Engineer: The target is an Hpt domain-containing protein from Eubacteriales: MNRNDALRAYGVNLNEVMERFINDEALYYDCLNAFIDDPSFYGLHDAILAKEYETAFHHAHTLKGVASNLGLSPLLTAVADIVEPLRKHDYSNLEQQYDAVRTEREKLQQILAG

The starting design is a 77-residue minibinder: MRKRDMPDVEVFVISEDDDNALIVVRTKNGNVLMITITGNFVVFYYKKKTLELDPSGLSEEEIIEKAIEFIEEVESQ

Folding the sequences together gives this model.
């Protein structure tokens, strides 16, 4: 399965994304490859473990913005699901919410590696 | 997306939504810096390094100029 087909199977609407990137597929993949290594993924987890919840919110919100613009719908859903509890100061389920984010990042890493 | 011509970089404004804007700066070497503008803060991400800053009082052009400075700082390390 090629990368475009893998991204479509993951849940990316490539037609919509390419319209946003004016069919510059190389730019899109450059951003996607850079994004998957964004330290905000680790920063989110580290902030949760340190109970630095405002910092955790900043990381999560940054990840949400990039995921939205790159059309990464399943990752966007996972990140949004942790952003809202953090905004509301509801810290009761952060480990499971972070695990969802980590899982989606790993799926994308496999797609890009392959 | 709108593209701005700068002497040493290409600048792409991907989204200008009120809550989340993404600007991408591509260097001549093919590296990308992502600028995420999220309500009350801006984050630069370049080559696995980040910088958060307060956008208050800054124009888009000034934010991009600071992003170019960040690229130069990271490249000097």
């Amino acid at each position: 399965m090629n990368r475009n087909d893998a991204l479509r199977a993951y849940g990316v609407n490539l037609n919509e994304v390419m319209e946003r990137f004016i069919n510059d597929e190389a730019l899109y993949y450059d951003c996607l490859n850079a994004f998957i290594d964004d330290p905000s993924f680790y920063g989110l987890h580290d902030a949760i473990l340190a109970k630095e919840y405002e910092t955790a919110f900043h990381h999560a919100h940054t990840l949400k913005g990039v995921a939205s613009n790159l059309g990464l719908s399943p990752l966007l859903t996972a990140v949004a699901d942790i952003v809202e509890p953090l905004r509301k100061h509801d810290y009761s389920n952060l480990e499971q919410q972070y695990d969802a984010v980590r899982t989606e990042r790993e799926k994308l890493q496999q797609i890009l590696a392959g | 997306m709108r593209k701005r011509d700068m002497p040493d970089v290409e600048v792409f404004v991907i989204s200008e939504d009120d809550d989340n804007a993404l600007i991408v700066v591509r260097t001549k070497n093919g590296n990308v810096l992502m600028i995420t503008i999220t309500g009350n803060f801006v984050v630069f991400y370049y080559k696995k390094k980040t910088l958060e800053l307060d956008p208050s009082g800054l124009s888009e052009e000034e934010i991009i100029e600071k992003a170019i400075e960040f690229i130069e700082e990271v490249e000097s390390q």

Where do they meet?

Analyst: The binder's strands and loops lie against a mostly helical surface. It includes the target's nonpolar F21, L27, C31 and F35, acidic D24, D30, D37 and D38, and polar H58, H61, T62 and N69. All structures and binding effects here are model predictions, not experimental findings.

Engineer: Binder R26, on strand 2, forms a salt bridge with target D24 and rests against L27. What does R26F do?

Analyst: Predicted affinity is far lower, and no reliable pose emerges. Phenylalanine cannot pair with a carboxylate, so the salt bridge may be an important anchor.

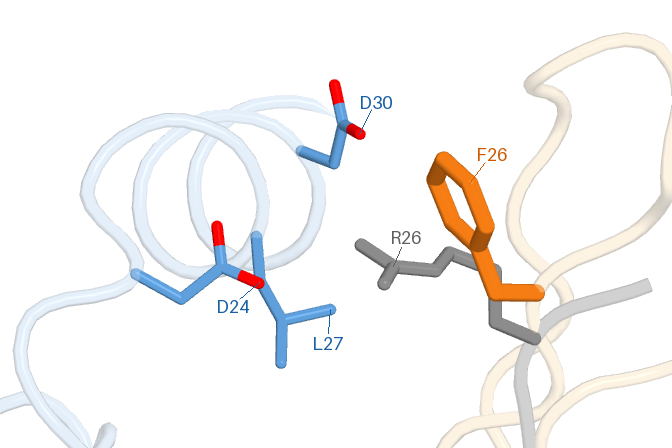
R26F near target D24, L27 and D30, with the old side chain gray, the new one orange and target residues blue. Here and below, any dashes link polar atoms that lie close in one sampled model; some don't hold up in repeat predictions, and the text doesn't count them.

Engineer: What about V32R+V43N? The valines touch target D30 and T62, respectively.

Analyst: Computed binding goes down. The pose shifts as the arginine bridges to target D24 and D30, while the asparagine only grazes T62. Binder F12 and R26 both lose target L27. Disturbed packing may outweigh the new charge pairs, but neither substitution can be singled out.

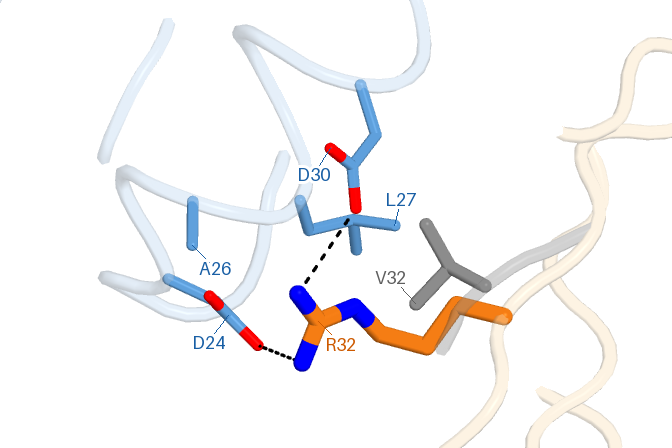
V32R near target D24, A26, L27 and D30, with the old binder overlaid on the new pose.

Engineer: Binder K48 lies in a loop against target D37. How does K48R fare?

Analyst: It is predicted to bind much more weakly. The arginine leaves D37 and just brushes target P39. The charge is unchanged, and the contacts do not explain so large a drop.

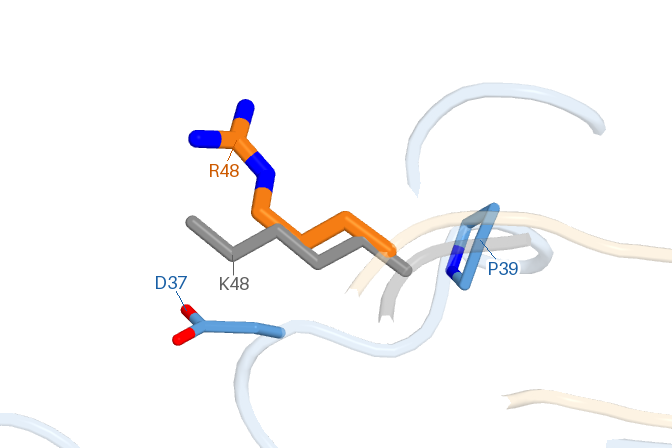
K48R with target D37 and P39.

Engineer: On strand 5, binder E52 hydrogen-bonds to target H58. And E52M?

Analyst: Predicted affinity is lower. Methionine lies against H58 without the hydrogen bond, suggesting that this histidine prefers a polar acceptor to simple packing.

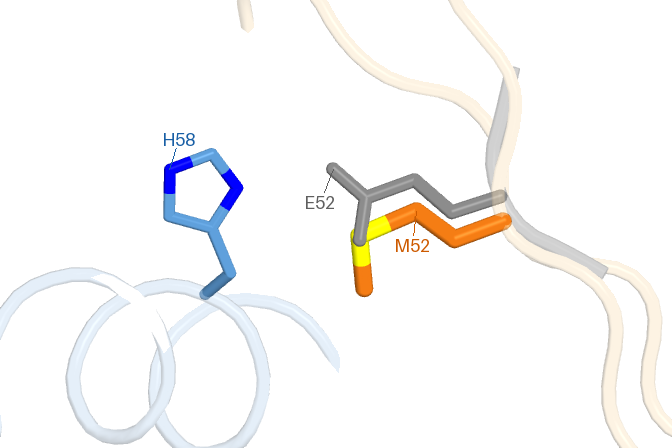
E52M beside target H58.

Engineer: And if that same H58 partner changes by E52K?

Analyst: Computed binding goes down sharply. Lysine also touches H58 with no hydrogen bond. Its positive charge may be an added liability beside a histidine, which would explain why it fares worse than methionine.

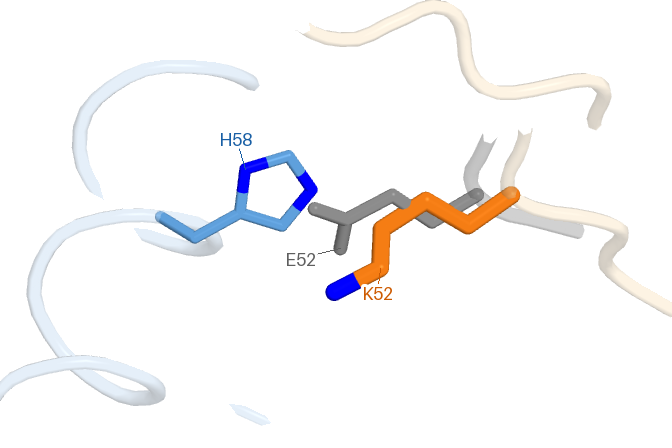
E52K beside target H58.

Engineer: Binder Y45, on strand 4, hydrogen-bonds to the backbone of target A34 and D37 and touches A34, D38 and P39. What happens with Y45W?

Analyst: This variant is predicted to bind more weakly. Tryptophan contacts target F35, D38, S40 and T62 but makes neither hydrogen bond. Binder K48 and E52 also lose their partners, so the larger ring probably disturbs the surrounding fit.

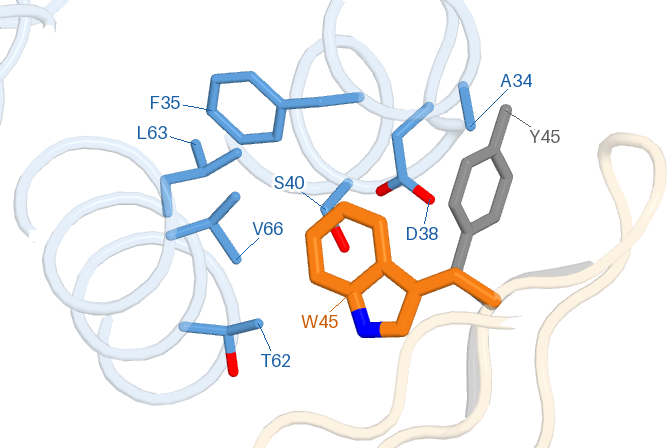
Y45W among target A34, F35, D38, S40, T62, L63 and V66.

Engineer: How about Y45L, replacing the same tyrosine and its backbone bonds?

Analyst: Predicted affinity is higher, and this becomes the parent sequence. Leucine rests on target D38, and binder T36 now reaches target V66. The tyrosine's hydrogen bonds appear dispensable, and a less bulky side chain may let the sheet settle better.

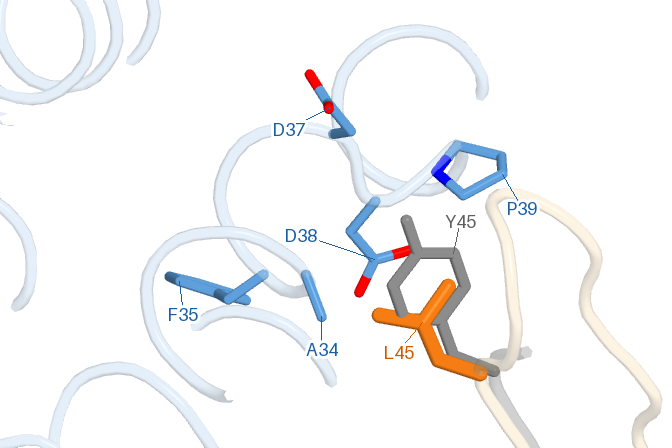
Y45L with target A34, F35, D37, D38 and P39.

Engineer: In this parent, binder M34 on strand 3 contacts target C31, A34 and F35. What does M34Y give?

Analyst: Computed binding is about level, so methionine stays. Tyrosine keeps target A34 and F35, trades C31 for V66 and hydrogen-bonds to D38. The patch seems to accept either large, mostly nonpolar side chain.

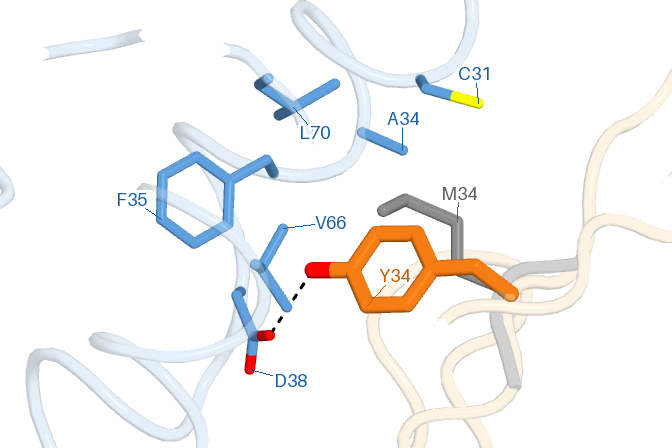
M34Y among target C31, A34, F35, D38, V66 and L70.

Engineer: And M34Q, on that same patch?

Analyst: Predicted affinity is much lower. Glutamine touches target C31 and hydrogen-bonds to its backbone, but loses A34 and F35. One polar bond is probably poor compensation for that hydrophobic packing.

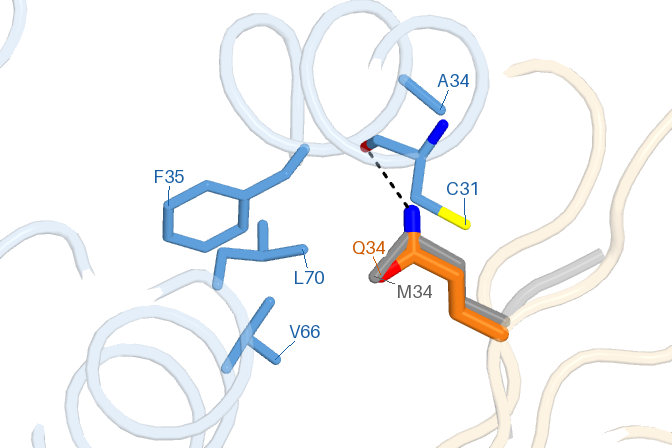
M34Q near target C31, A34, F35, V66 and L70.

Engineer: Binder F41 sits against target H58, and binder L45 against target D38. What comes of F41E+L45R?

Analyst: The pair is predicted to bind far more weakly. Glutamate hydrogen-bonds to H58, and arginine forms a salt bridge with D38 while touching target T62. Stripping water from two charges may cost more than these bonds repay, though their separate effects are unknown.

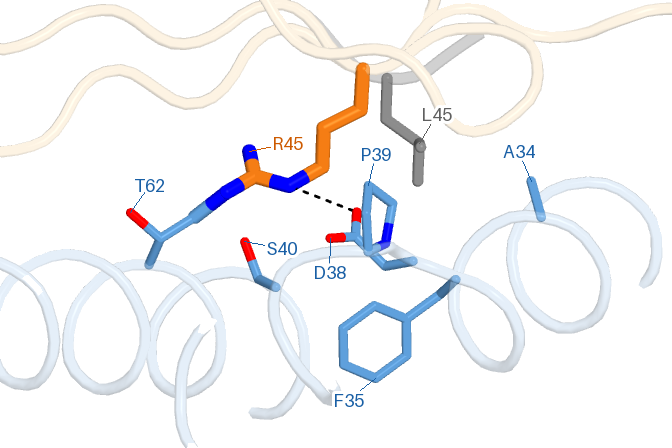
L45R with target A34, F35, D38, P39, S40 and T62.

Engineer: What if the ring facing target H58 changes alone, as F41H?

Analyst: Predicted affinity hardly moves, and the parent keeps phenylalanine. Histidine lies against H58 too, so another flat ring seems to serve equally well.

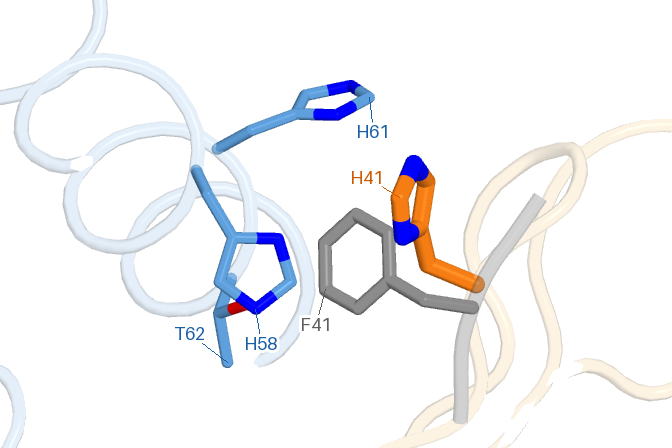
F41H near target H58, H61 and T62.

Engineer: Consider D19L+R26F. Binder D19 is a loop residue with no stable target contact, and R26 still holds target D24 and L27.

Analyst: Computed binding goes down steeply. The leucine finds no steady partner, and the phenylalanine merely skims target D30. Given the earlier result for R26F alone, losing the arginine is the likely cause.

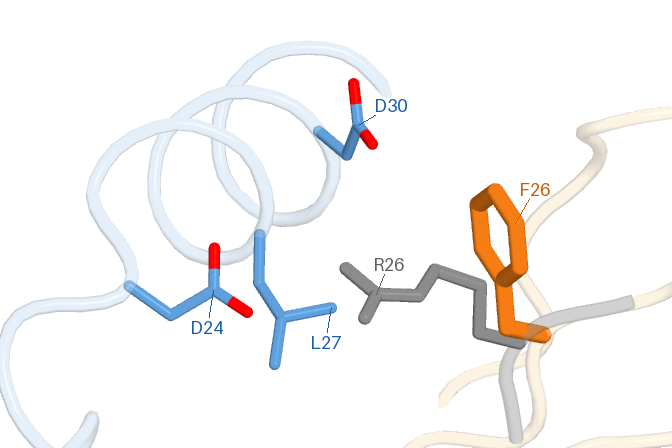
R26F in the double variant, with target D24, L27 and D30.

Engineer: Binder V24, on strand 2, touches target C31. What is the effect of V24H?

Analyst: It is predicted to bind much more weakly. The pose shifts, placing histidine against target R20 and F21 with a hydrogen bond to N69. Binder F12, I14 and S15 lose their respective contacts with target L27, F21 and N69. A larger polar ring probably cannot fit the valine's place.

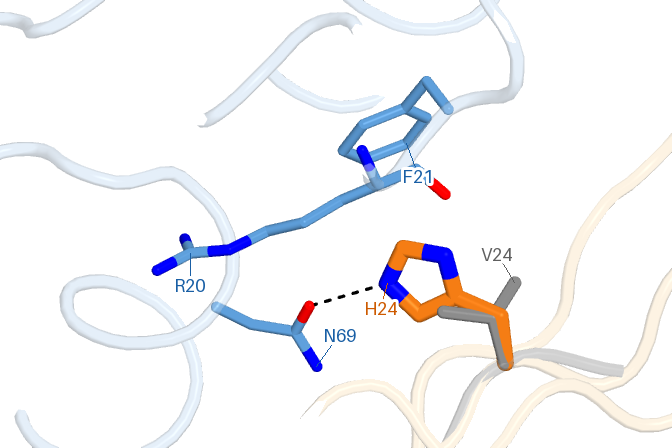
V24H with target R20, F21 and N69, the old binder overlaid on the new pose.

Engineer: Back at binder L45, which rests on target D38, how does L45V do?

Analyst: Predicted affinity is lower. Valine still touches D38, but binder M34 loses target C31. Considering tyrosine and tryptophan as well, leucine's intermediate size seems the best match.

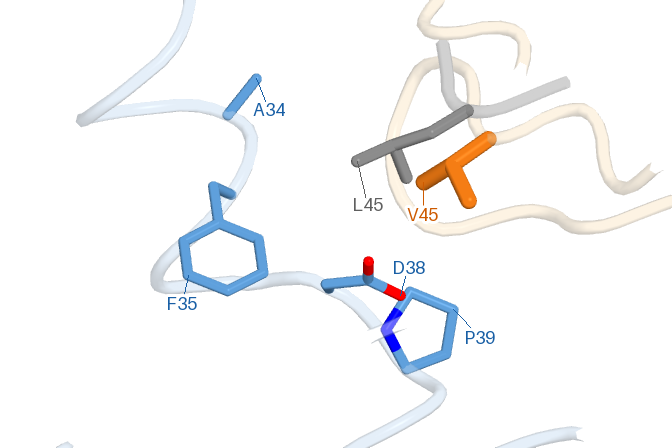
L45V with target A34, F35, D38 and P39.

Engineer: Binder V32 lies on target D30. What about V32K?

Analyst: Computed binding goes down a long way. Lysine forms a salt bridge with D30 and reaches target L27, while binder R26 loses L27 and binder E52 loses its bond to target H58. As in the V32R+V43N variant, a long positive side chain may crowd R26.

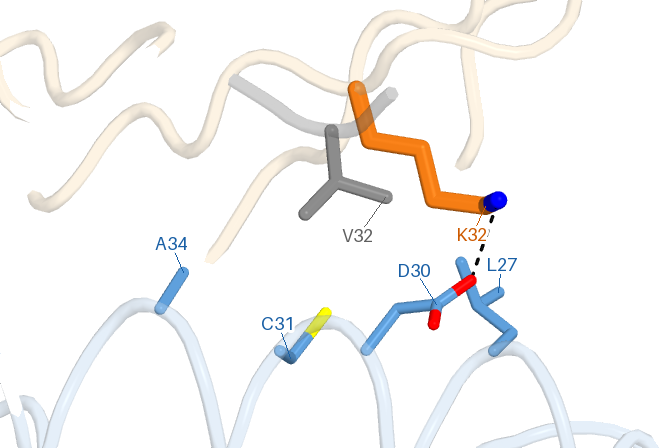
V32K near target L27, D30, C31 and A34.

Engineer: On strand 1, binder S15 hydrogen-bonds to target N69. And S15T?

Analyst: Predicted affinity is essentially unchanged, so serine remains. Threonine makes only glancing contact with target R20 and N69, suggesting that the serine's bond contributes little.

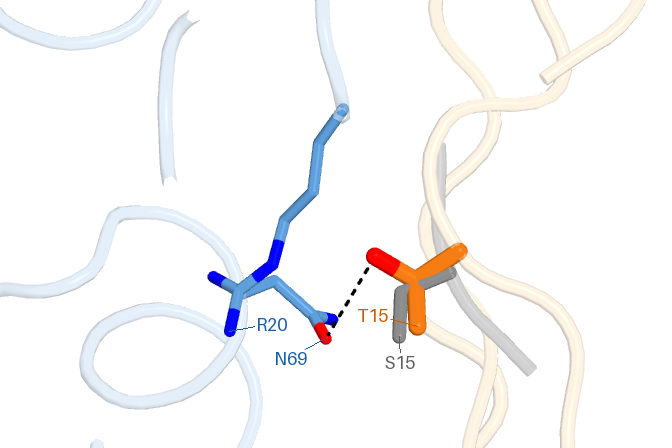
S15T near target R20 and N69.

Engineer: What does K48V do to the loop residue lying against target D37?

Analyst: Computed binding holds about steady, and lysine is kept. Valine hardly reaches target D37 or P39, while binder F41 gains target H61. A positive charge seems unnecessary here, which leaves arginine's penalty unexplained.

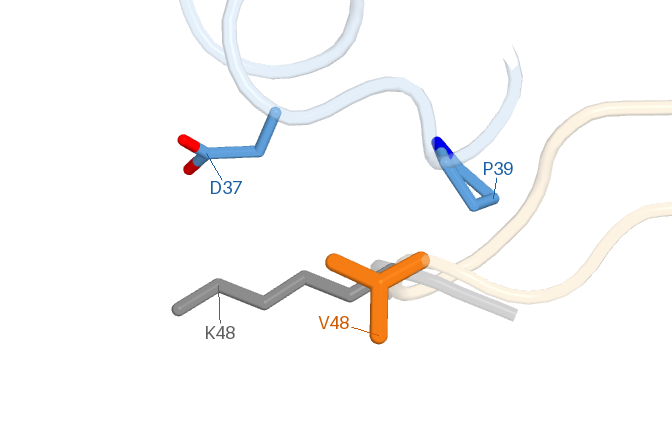
K48V with target D37 and P39.

Engineer: Binder A21, on strand 2, only brushes target N69. How does A21G fare?

Analyst: It is predicted to bind more tightly and becomes the parent sequence. Glycine itself adds little contact, but neighboring binder N20 gains a hydrogen bond to target S68 and another, through its backbone, to N69. Binder S15 lets go of N69. Glycine's flexibility may help the adjoining loop reach these partners.

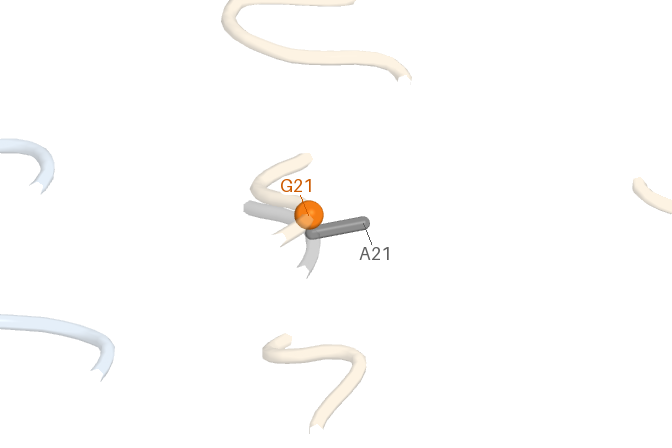
A21G, with no target residue close enough to be drawn.

Engineer: Binder T38 touches target H61, and F41 touches target H58. What about T38L+F41Y?

Analyst: Computed binding goes up, and both substitutions are kept. Leucine covers target H61 and T62. Tyrosine lies against H58 and H61 and hydrogen-bonds to H61 and T62. Nearby, binder N20 bonds to the backbone of target G65, and the backbone bond to target N69 passes to binder G21. Broader packing and the added hydroxyl could both help, but neither substitution is tested alone.

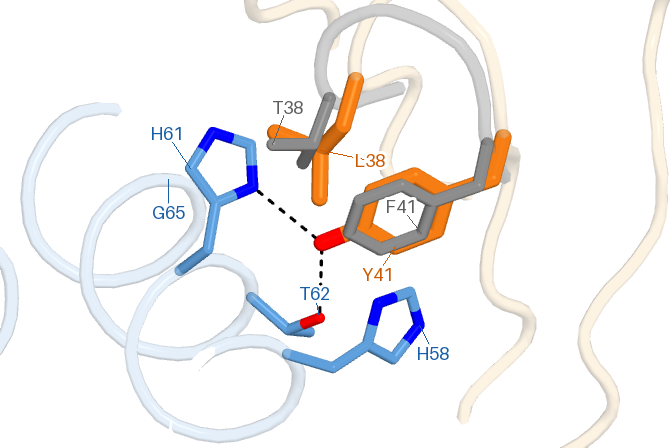
T38L+F41Y with target H58, H61, T62 and G65.

Engineer: Which design is best overall?

Analyst: The one with A21G+T38L+F41Y+Y45L. Its modelled interface is confident, and its predicted affinity is far higher than the starting design's.

Its sequence is: MRKRDMPDVEVFVISEDDDNGLIVVRTKNGNVLMITILGNYVVFLYKKKTLELDPSGLSEEEIIEKAIEFIEEVESQ

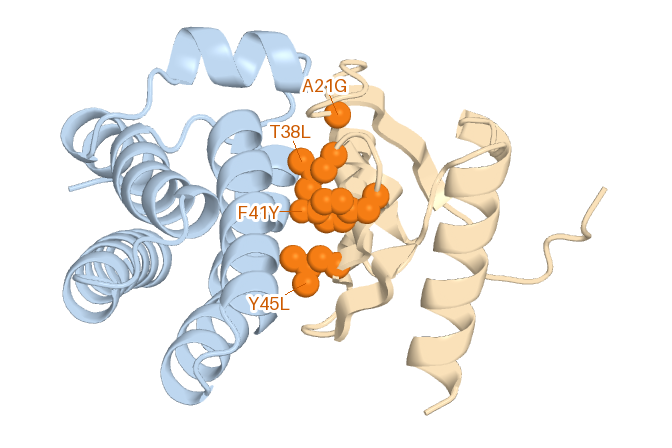
The final complex, with the target pale blue, the binder pale orange and the substituted side chains as orange spheres.

Engineer: So what does this target want from a binder?

Analyst: The predictions favor a nonpolar center with well-placed polar partners around it. Binder F12, I14 and a compact V24 cover target F21, L27 and C31. Binder position 34 suits methionine or tyrosine, 45 suits leucine, and 32 does best with its valine.

Around that center, they favor binder R26 pairing with target D24, and binder E52 bonding to target H58. A ring at binder 41, best as tyrosine alongside L38, fits target H58, H61 and T62. Glycine at binder 21 appears to help N20 engage target G65, S68 and N69. Positions 15 and 48 seem less demanding, apart from arginine at 48.

They disfavor replacing R26 or E52, putting histidine at binder 24 or glutamine at 34, and using tryptophan or valine at 45. Nearby acids are not reason enough to add positive charge: the variants with new salt bridges from binder 32 or 45 are all predicted to bind more weakly.